Designing a minibinder against the ribonuclease VapC

The binder covers a mostly helical face of the bacterial ribonuclease VapC, where a patch of hydrophobic side chains is bordered by charged residues and a polar loop. All structures and binding effects here are computed, and none of these binders has been made or tested.

Target sequence: MGILEAITGTRVYLDTNIFIYAVEGYAEFQALLNELFEAFDNGSLKAITSELTLAEVLVKPLIENNTEVCLIYENAIQNSQLLKVVPINRKILIESARLRTMINLRLPDAIHGATAILNGCETFLTNDKRLEALSGINVLILSNLLSS

Starting binder: DEQTPLNPAEERATKREARRLYEQRARQVRESGEMGDAEKELLIAALRLAMQINPRGFVQLMRALQ

Predicted complex (target, then binder):
Amino acid sequence: MGILEAITGTRVYLDTNIFIYAVEGYAEFQALLNELFEAFDNGSLKAITSELTLAEVLVKPLIENNTEVCLIYENAIQNSQLLKVVPINRKILIESARLRTMINLRLPDAIHGATAILNGCETFLTNDKRLEALSGINVLILSNLLSS
Amino acid sequence: DEQTPLNPAEERATKREARRLYEQRARQVRESGEMGDAEKELLIAALRLAMQINPRGFVQLMRALQ
């Protein structure tokens, strides 16, 4: 099944792993991600993520003193025609806390989940299987879309 | 105002310029004698992501780094 057939609706939440896989060049995901980014580019899908994503992707290049990669991530993960980057506000934090009473999620995962839910995302794209417990949103695990 | 909306012709032109700058920078990275192959692949993939998801910001970034 292709990634576009698996997506529900038009608003797709991207967690941090999606950006890392695009950058770290995981060959097995390359075709799926290319298809996804083409859909964002032609406007058939809307990409949404959190400002938390920026904080998470910056850790490795900061440790490595890789200034150019840091600037590239800062540029890529900002509001643009193709990507909405949602600030972390009090409503998101409160919803994150509620999610954690119902699901065994770490706080960063709960913030991503709350952000997607409160911003009307119909699909949540990730490779973290713990997020499958989110209800009310179509959680797609990227590795489950690979053909064997 | 960094995010004034572009009309379709301006959007196409911006994407073309972003692609041109990406390919220029990616070639410089591939020809570098100062990086290992894994480091080159990481940087080229990061450049491509930024060019694809935020072409306008990518053009601004590449010109600022020149």

The binder has 66 residues and three helices. Its second helix lies across the target's Phe19, Val23, Phe37 and Ile72, its third meets the target's Leu71 and Asn75, and its first forms salt bridges with the target's Asp41 and Glu68. Each round alters the current lead, initially this starting design, and is compared with it. Changes always refer to binder positions.

1. What does A50H do in the middle of the second helix? It is expected to help, and it becomes the current lead. Ala50 only grazes the target's Ile72, Asn75 and Ala76, whereas histidine settles against them. Neighbouring contacts shift, with both gains and losses, but the likely benefit is that the ring fills space a methyl group leaves empty.

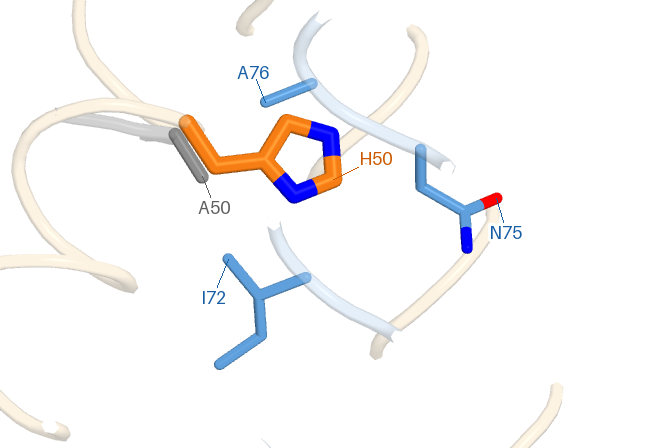
A50H beside the target's Ile72, Asn75 and Ala76, with the old side chain gray, the new one orange and target residues blue. Each close-up shows one of several predicted models, with close polar atoms joined by dashes; only those that persist from model to model count as bonds in the text.

2. Does reversing a charge in the first helix with E11K matter? The design is about level by the score, so the lead stays. Glu11 hydrogen-bonds to the target's Gln81, while lysine merely brushes it, suggesting that this bond contributes little.

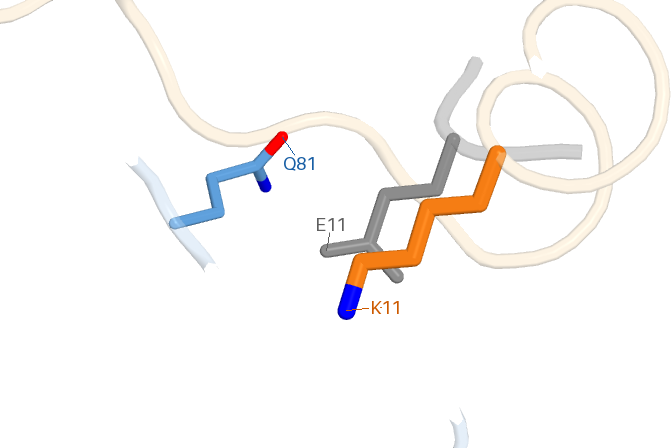
E11K with the target's Gln81.

3. How do two tyrosines, L6Y/I53Y, fare? The pair underperforms in silico and is dropped. In the binder's opening loop, position 6 loses its backbone hydrogen bond to the target's Gln81. At the end of the second helix, Tyr53 keeps the target's Phe37 and Ser80 but trades Phe19 and Ala76 for Phe40. The ring may fit less well than isoleucine, though either change could be responsible.

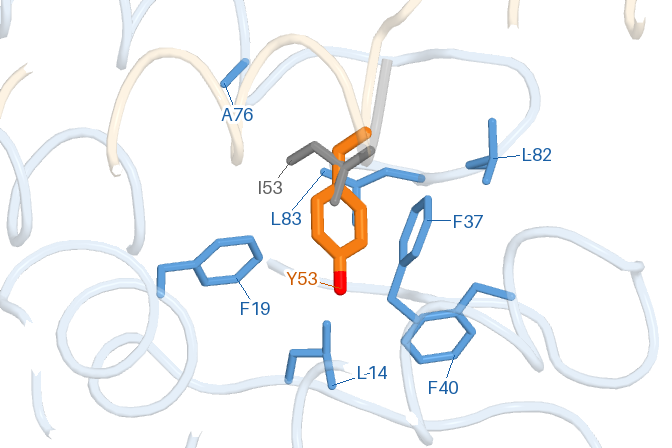
I53Y among target residues including Phe19, Phe37, Phe40 and Ala76.

4. What about adding an acid to the third helix with Q60E? No real effect is expected, and the change is not kept. Neither side chain makes lasting contact with the target, so the new charge has no evident partner there.

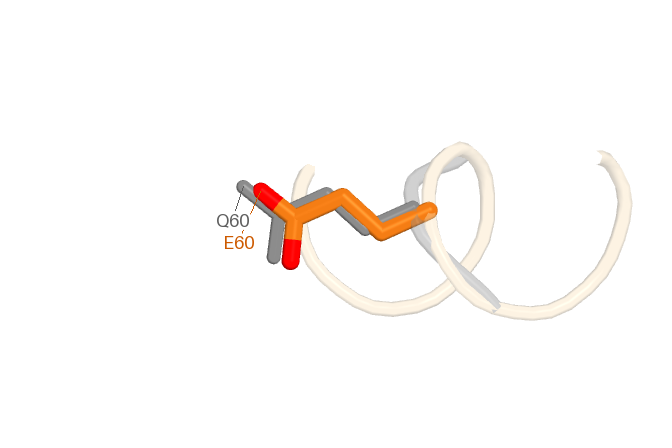
Q60E, with no target residue near enough to draw.

5. What happens when L42A/A46I redistributes bulk along the second helix? The result is far inferior by the score and is discarded. In the lead, Leu42 rests on the target's Val23 and Val69, and Ala46 on Val69 and Ile72. The variant cannot be placed reliably on the target. Shortening position 42 may remove useful packing, and a branched isoleucine may crowd position 46, but the two effects cannot be separated.

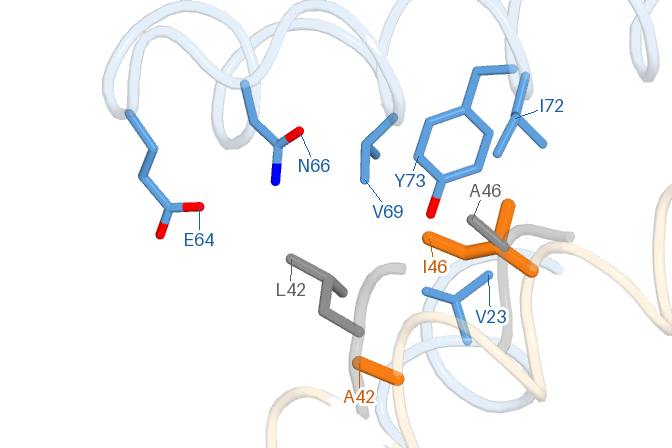
L42A/A46I near target residues including Val23, Val69 and Ile72.

6. How does R25K/A45D, spanning the first two helices, compare? It is expected to hurt badly, and the lead stands. Arg25 had formed a salt bridge with the target's Glu68, and Ala45 had sat against the target's Val23. Again no trustworthy bound structure emerges. Aspartate would put a charge against a hydrophobic side chain and near the target's Glu24, a plausible cause, although lysine could also be a poor substitute for arginine.

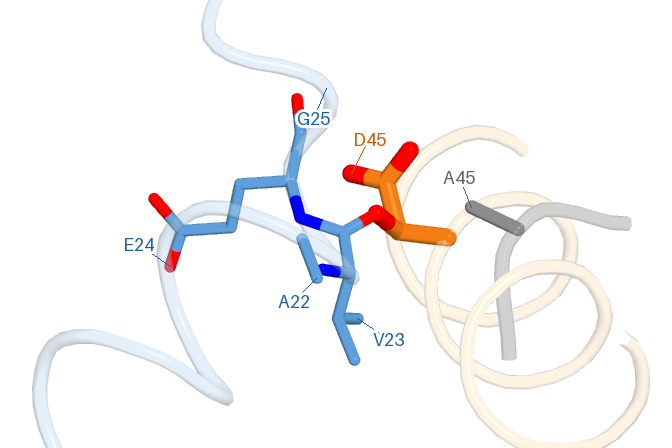
A45D with the target's Ala22, Val23, Glu24 and Gly25.

7. What comes of N54Q, which lengthens a side chain in the loop after the second helix? It underperforms in silico by a wide margin and is set aside. Asn54 hydrogen-bonds to the backbone of the target's Asn75 and lies against Ser80. Glutamine bonds instead to Ser80 and the backbone of Ala76 and Gln78. Meanwhile the binder's Ile53 loses its own bond to the target's Ser80, and Leu42 leaves the target's Val23. The extra length may disturb how the binder sits.

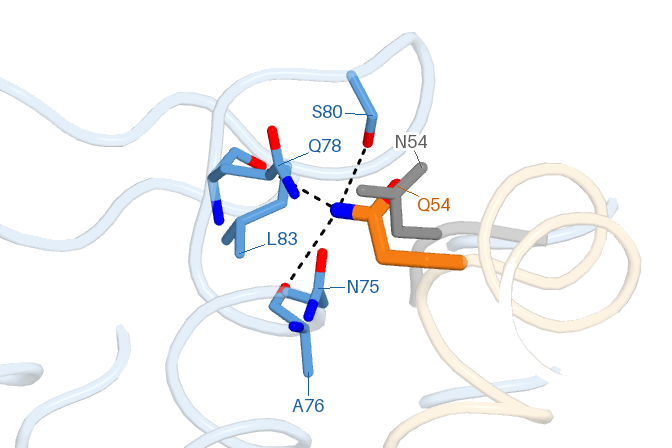
N54Q with the target's Asn75, Ala76, Gln78, Ser80 and Leu83.

8. And a ring at the same position, N54H? This too is far inferior by the score, so Asn54 stays. Histidine leans on the target's Gln78 and Ser80 but makes no bond to the Asn75 backbone, and the binder's Leu42 again parts from the target's Val23. Both replacements suggest that asparagine's short amide has the reach this site needs.

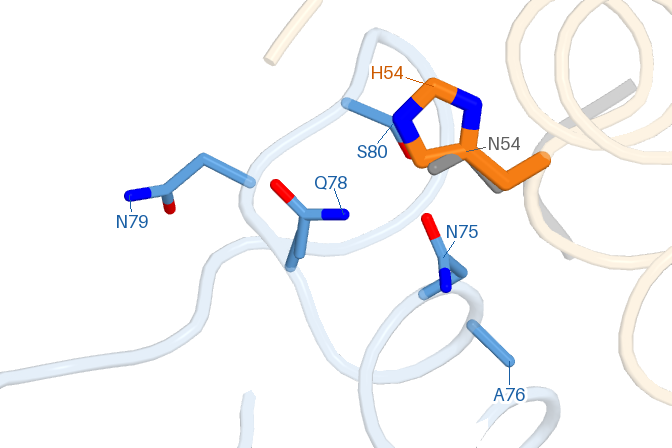
N54H near target residues including Asn75, Gln78 and Ser80.

9. What does L42Y bring to the early part of the second helix? It is expected to help greatly and becomes the current lead. Tyrosine keeps leucine's contacts with the target's Val23 and Val69 and extends to Glu24 and Lys60. A hydrophobic ring with a polar tip seems well suited to this boundary between greasy and charged surface. The binder's Gln52 also gains a hydrogen bond to the target's Asn34.

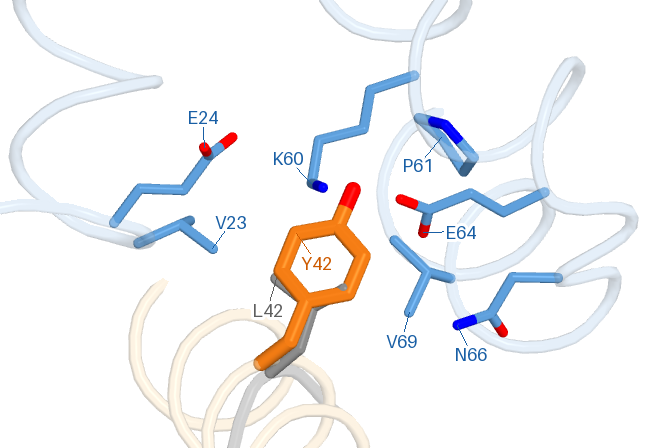
L42Y among target residues including Val23, Glu24, Lys60 and Val69.

10. How does the new lead respond to R25H/Q52I? The variant underperforms heavily in silico and is not kept. His25 loses the salt bridge to the target's Glu68. Ile52, late in the second helix, still meets the target's Phe37 but cannot hydrogen-bond to Asn34, which the binder's Arg48 takes up. The lost salt bridge is a reasonable suspect, but this pair does not isolate it.

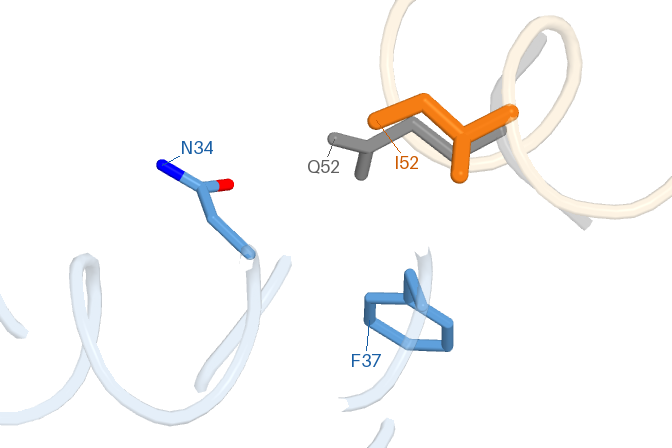
Q52I with the target's Asn34 and Phe37.

11. What if K15Q/Q52R moves a positive charge from the first helix to the second? It comes out about even in silico, leaving the lead unchanged. Lys15 has a salt bridge and a hydrogen bond with the target's Asp41, which glutamine scarcely reaches. Arg52 stays against the target's Phe37 without the bond to Asn34. These polar links appear dispensable, unless the two changes offset each other.

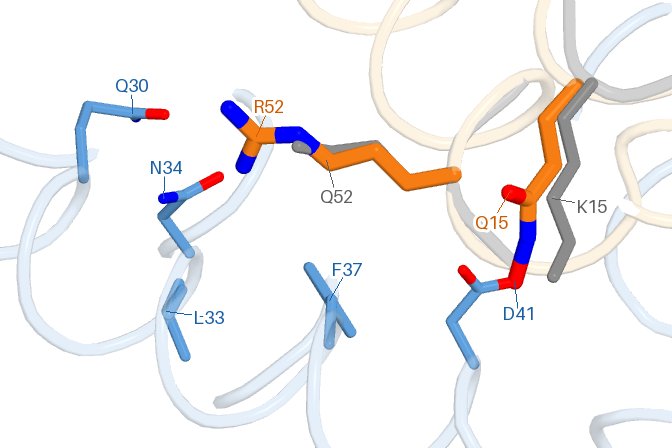
K15Q/Q52R with target residues including Asn34, Phe37 and Asp41.

12. What does Q52E do on its own? It is expected to hurt, so glutamine remains. Glutamate loses the bond to the target's Asn34 and only skims Phe37 and Leu82. Arginine also lacked that bond with no net cost, so the likelier problem is weaker contact with Phe37 or the negative charge itself.

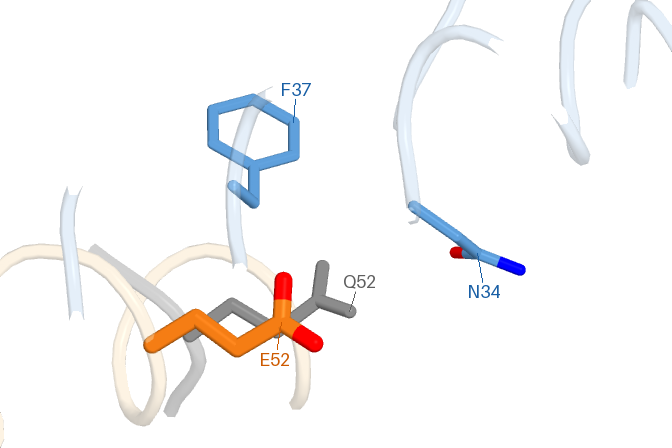
Q52E beside the target's Asn34 and Phe37.

13. What follows from shortening two side chains with E23D/A45G? The design is superior by the score, and both changes enter the lead. Binder position 23, in the first helix, has no persistent target contact either way. Ala45 presses on the target's Val23, whereas glycine only lightly meets Ala22 and Val23, and the binder's Gln52 loses its bond to the target's Asn34. The contacts do not explain the gain, and neither change can take the credit alone.

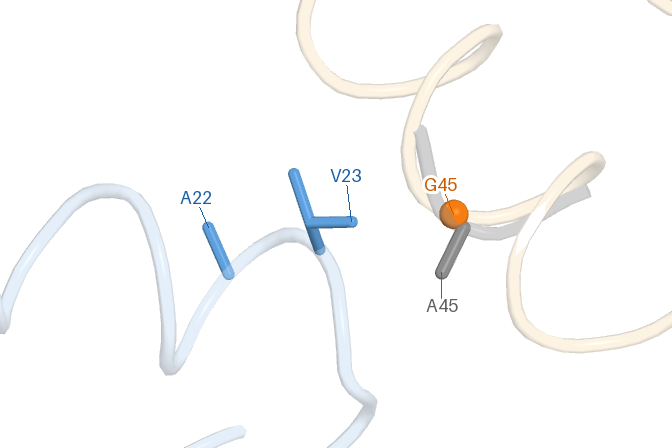
A45G with the target's Ala22 and Val23.

14. How does an aromatic residue do one step along from Tyr42, in L43F? It underperforms in silico and is dropped. Leu43 lies against the target's Glu68, and phenylalanine adds Val69 and Ile72, but the binder's Ala46 loses touch with Val69. The ring may be displacing an existing fit, so broader contact need not mean a better design.

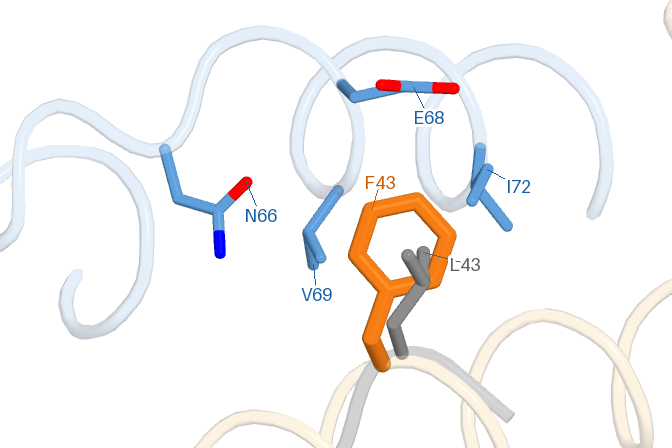
L43F with the target's Asn66, Glu68, Val69 and Ile72.

15. What about a positive charge at position 42, with Y42R? It is inferior by the score, and tyrosine stays. Arginine forms salt bridges with the target's Glu24 and Glu64, but it approaches the positive Lys60 and gives up Val23 and Val69. The new ion pairs apparently do not repay the repulsion and lost hydrophobic packing.

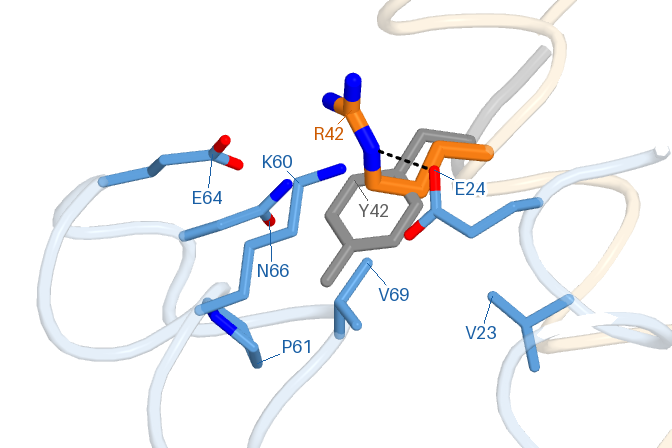
Y42R among target residues including Glu24, Lys60 and Glu64.

16. And the opposite charge, as part of Y42D/I53M? The pair is expected to hurt and is not adopted. Asp42 pairs with the target's Lys60 but sits near the acidic Glu24 and Glu64, and it loses tyrosine's packing. Met53 keeps the target's Phe37 and Ser80 and adds Leu82 and Leu83, while the binder's His50 slips off the target's Ile72. Methionine's share is unknown, but at position 42 either charge meets a like-charged neighbour.

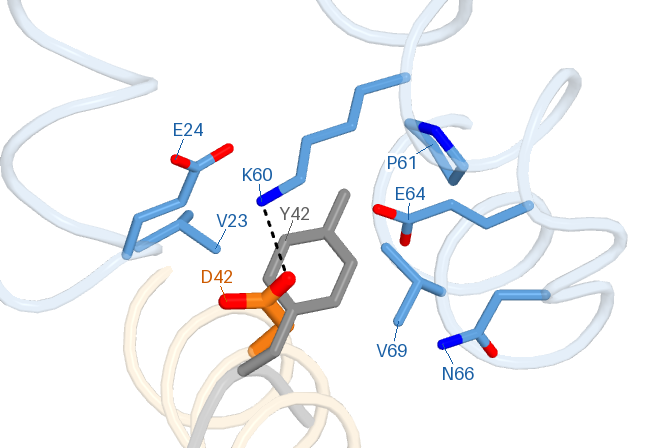
Y42D among target residues including Glu24, Lys60 and Glu64.

17. What is the effect of L65N at the end of the third helix? The design is essentially tied by the score, and the lead holds. Leu65 touches the target's Leu71, while asparagine makes no lasting contact, and the binder's Leu61 loses the target's Ile72. This edge of the interface seems to contribute little.

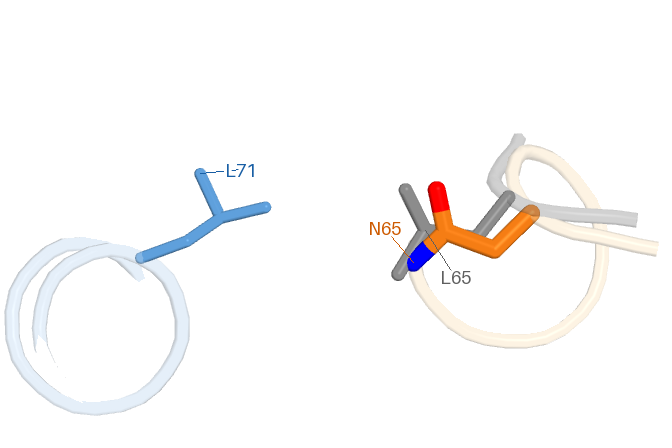
L65N with the target's Leu71.

18. Does D1N, which removes the acid from the binder's first residue, make a difference? Little is expected to change, so it is not carried forward. Asp1 stays clear of the target, and asparagine only grazes the target's Asn79. The binder's Tyr42 picks up the target's Pro61, with no evident benefit.

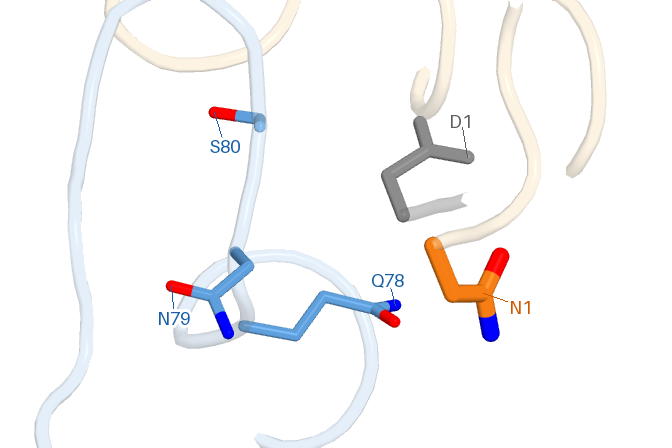
D1N near the target's Gln78, Asn79 and Ser80.

19. How does E41D/L49F in the second helix compare? It performs about the same in silico, and the lead is retained. Binder position 41 is only marginally in touch with the target's Val23 as either acid. Phe49 keeps leucine's contacts with the target's Phe19, Val23 and Phe37 and adds Ala76. The site appears to accept a larger hydrophobic residue without rewarding it.

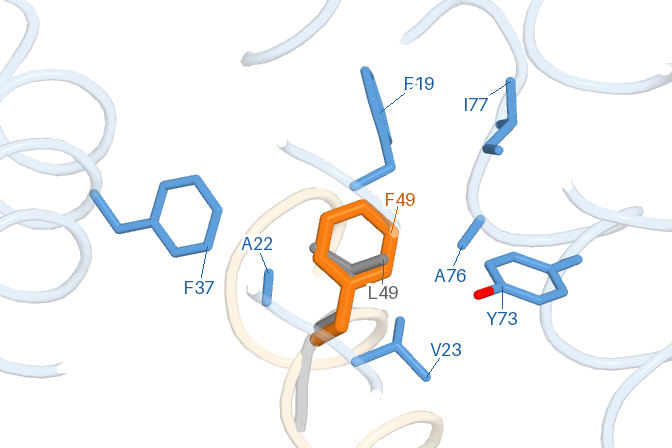
L49F among target residues including Phe19, Val23, Phe37 and Ala76.

The best design overall is the lead from round 13, carrying E23D/L42Y/A45G/A50H. It far outperforms the starting binder in silico, and its interface is predicted with confidence.

Final binder: DEQTPLNPAEERATKREARRLYDQRARQVRESGEMGDAEKEYLIGALRLHMQINPRGFVQLMRALQ

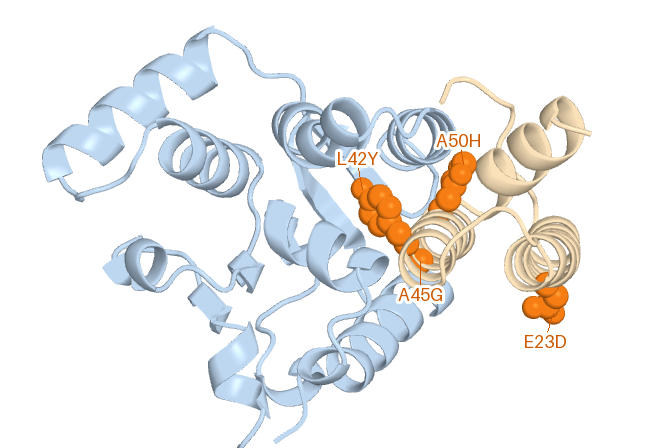
The final complex, with the target pale blue, the binder pale orange and side chains that differ from the start as orange spheres.

The predictions favor a binder whose second helix fits closely over this target's hydrophobic patch. At binder position 42 they favor tyrosine, spanning the target's Val23 and Val69 and the charged rim at Glu24 and Lys60. At position 50 they favor histidine over alanine against the target's Ile72, Asn75 and Ala76. Position 49 takes leucine or phenylalanine over the target's Phe19, Val23 and Phe37, position 43 prefers leucine to phenylalanine, and Leu47 and Leu61 complete the cover around the target's Ile72. In the loop, Asn54 is strongly favored for reaching the backbone of the target's Asn75.

On the less certain evidence of paired changes, the predictions also favor small residues at binder positions 45 and 46, isoleucine at 53, and Arg25 opposite the target's Glu68. They argue against a charge at 42, a larger residue at 54, glutamate at 52 and probably aspartate at 45. Binder positions 1, 11, 60 and 65, and probably 15, tolerate the changes tried and offer no predicted gain.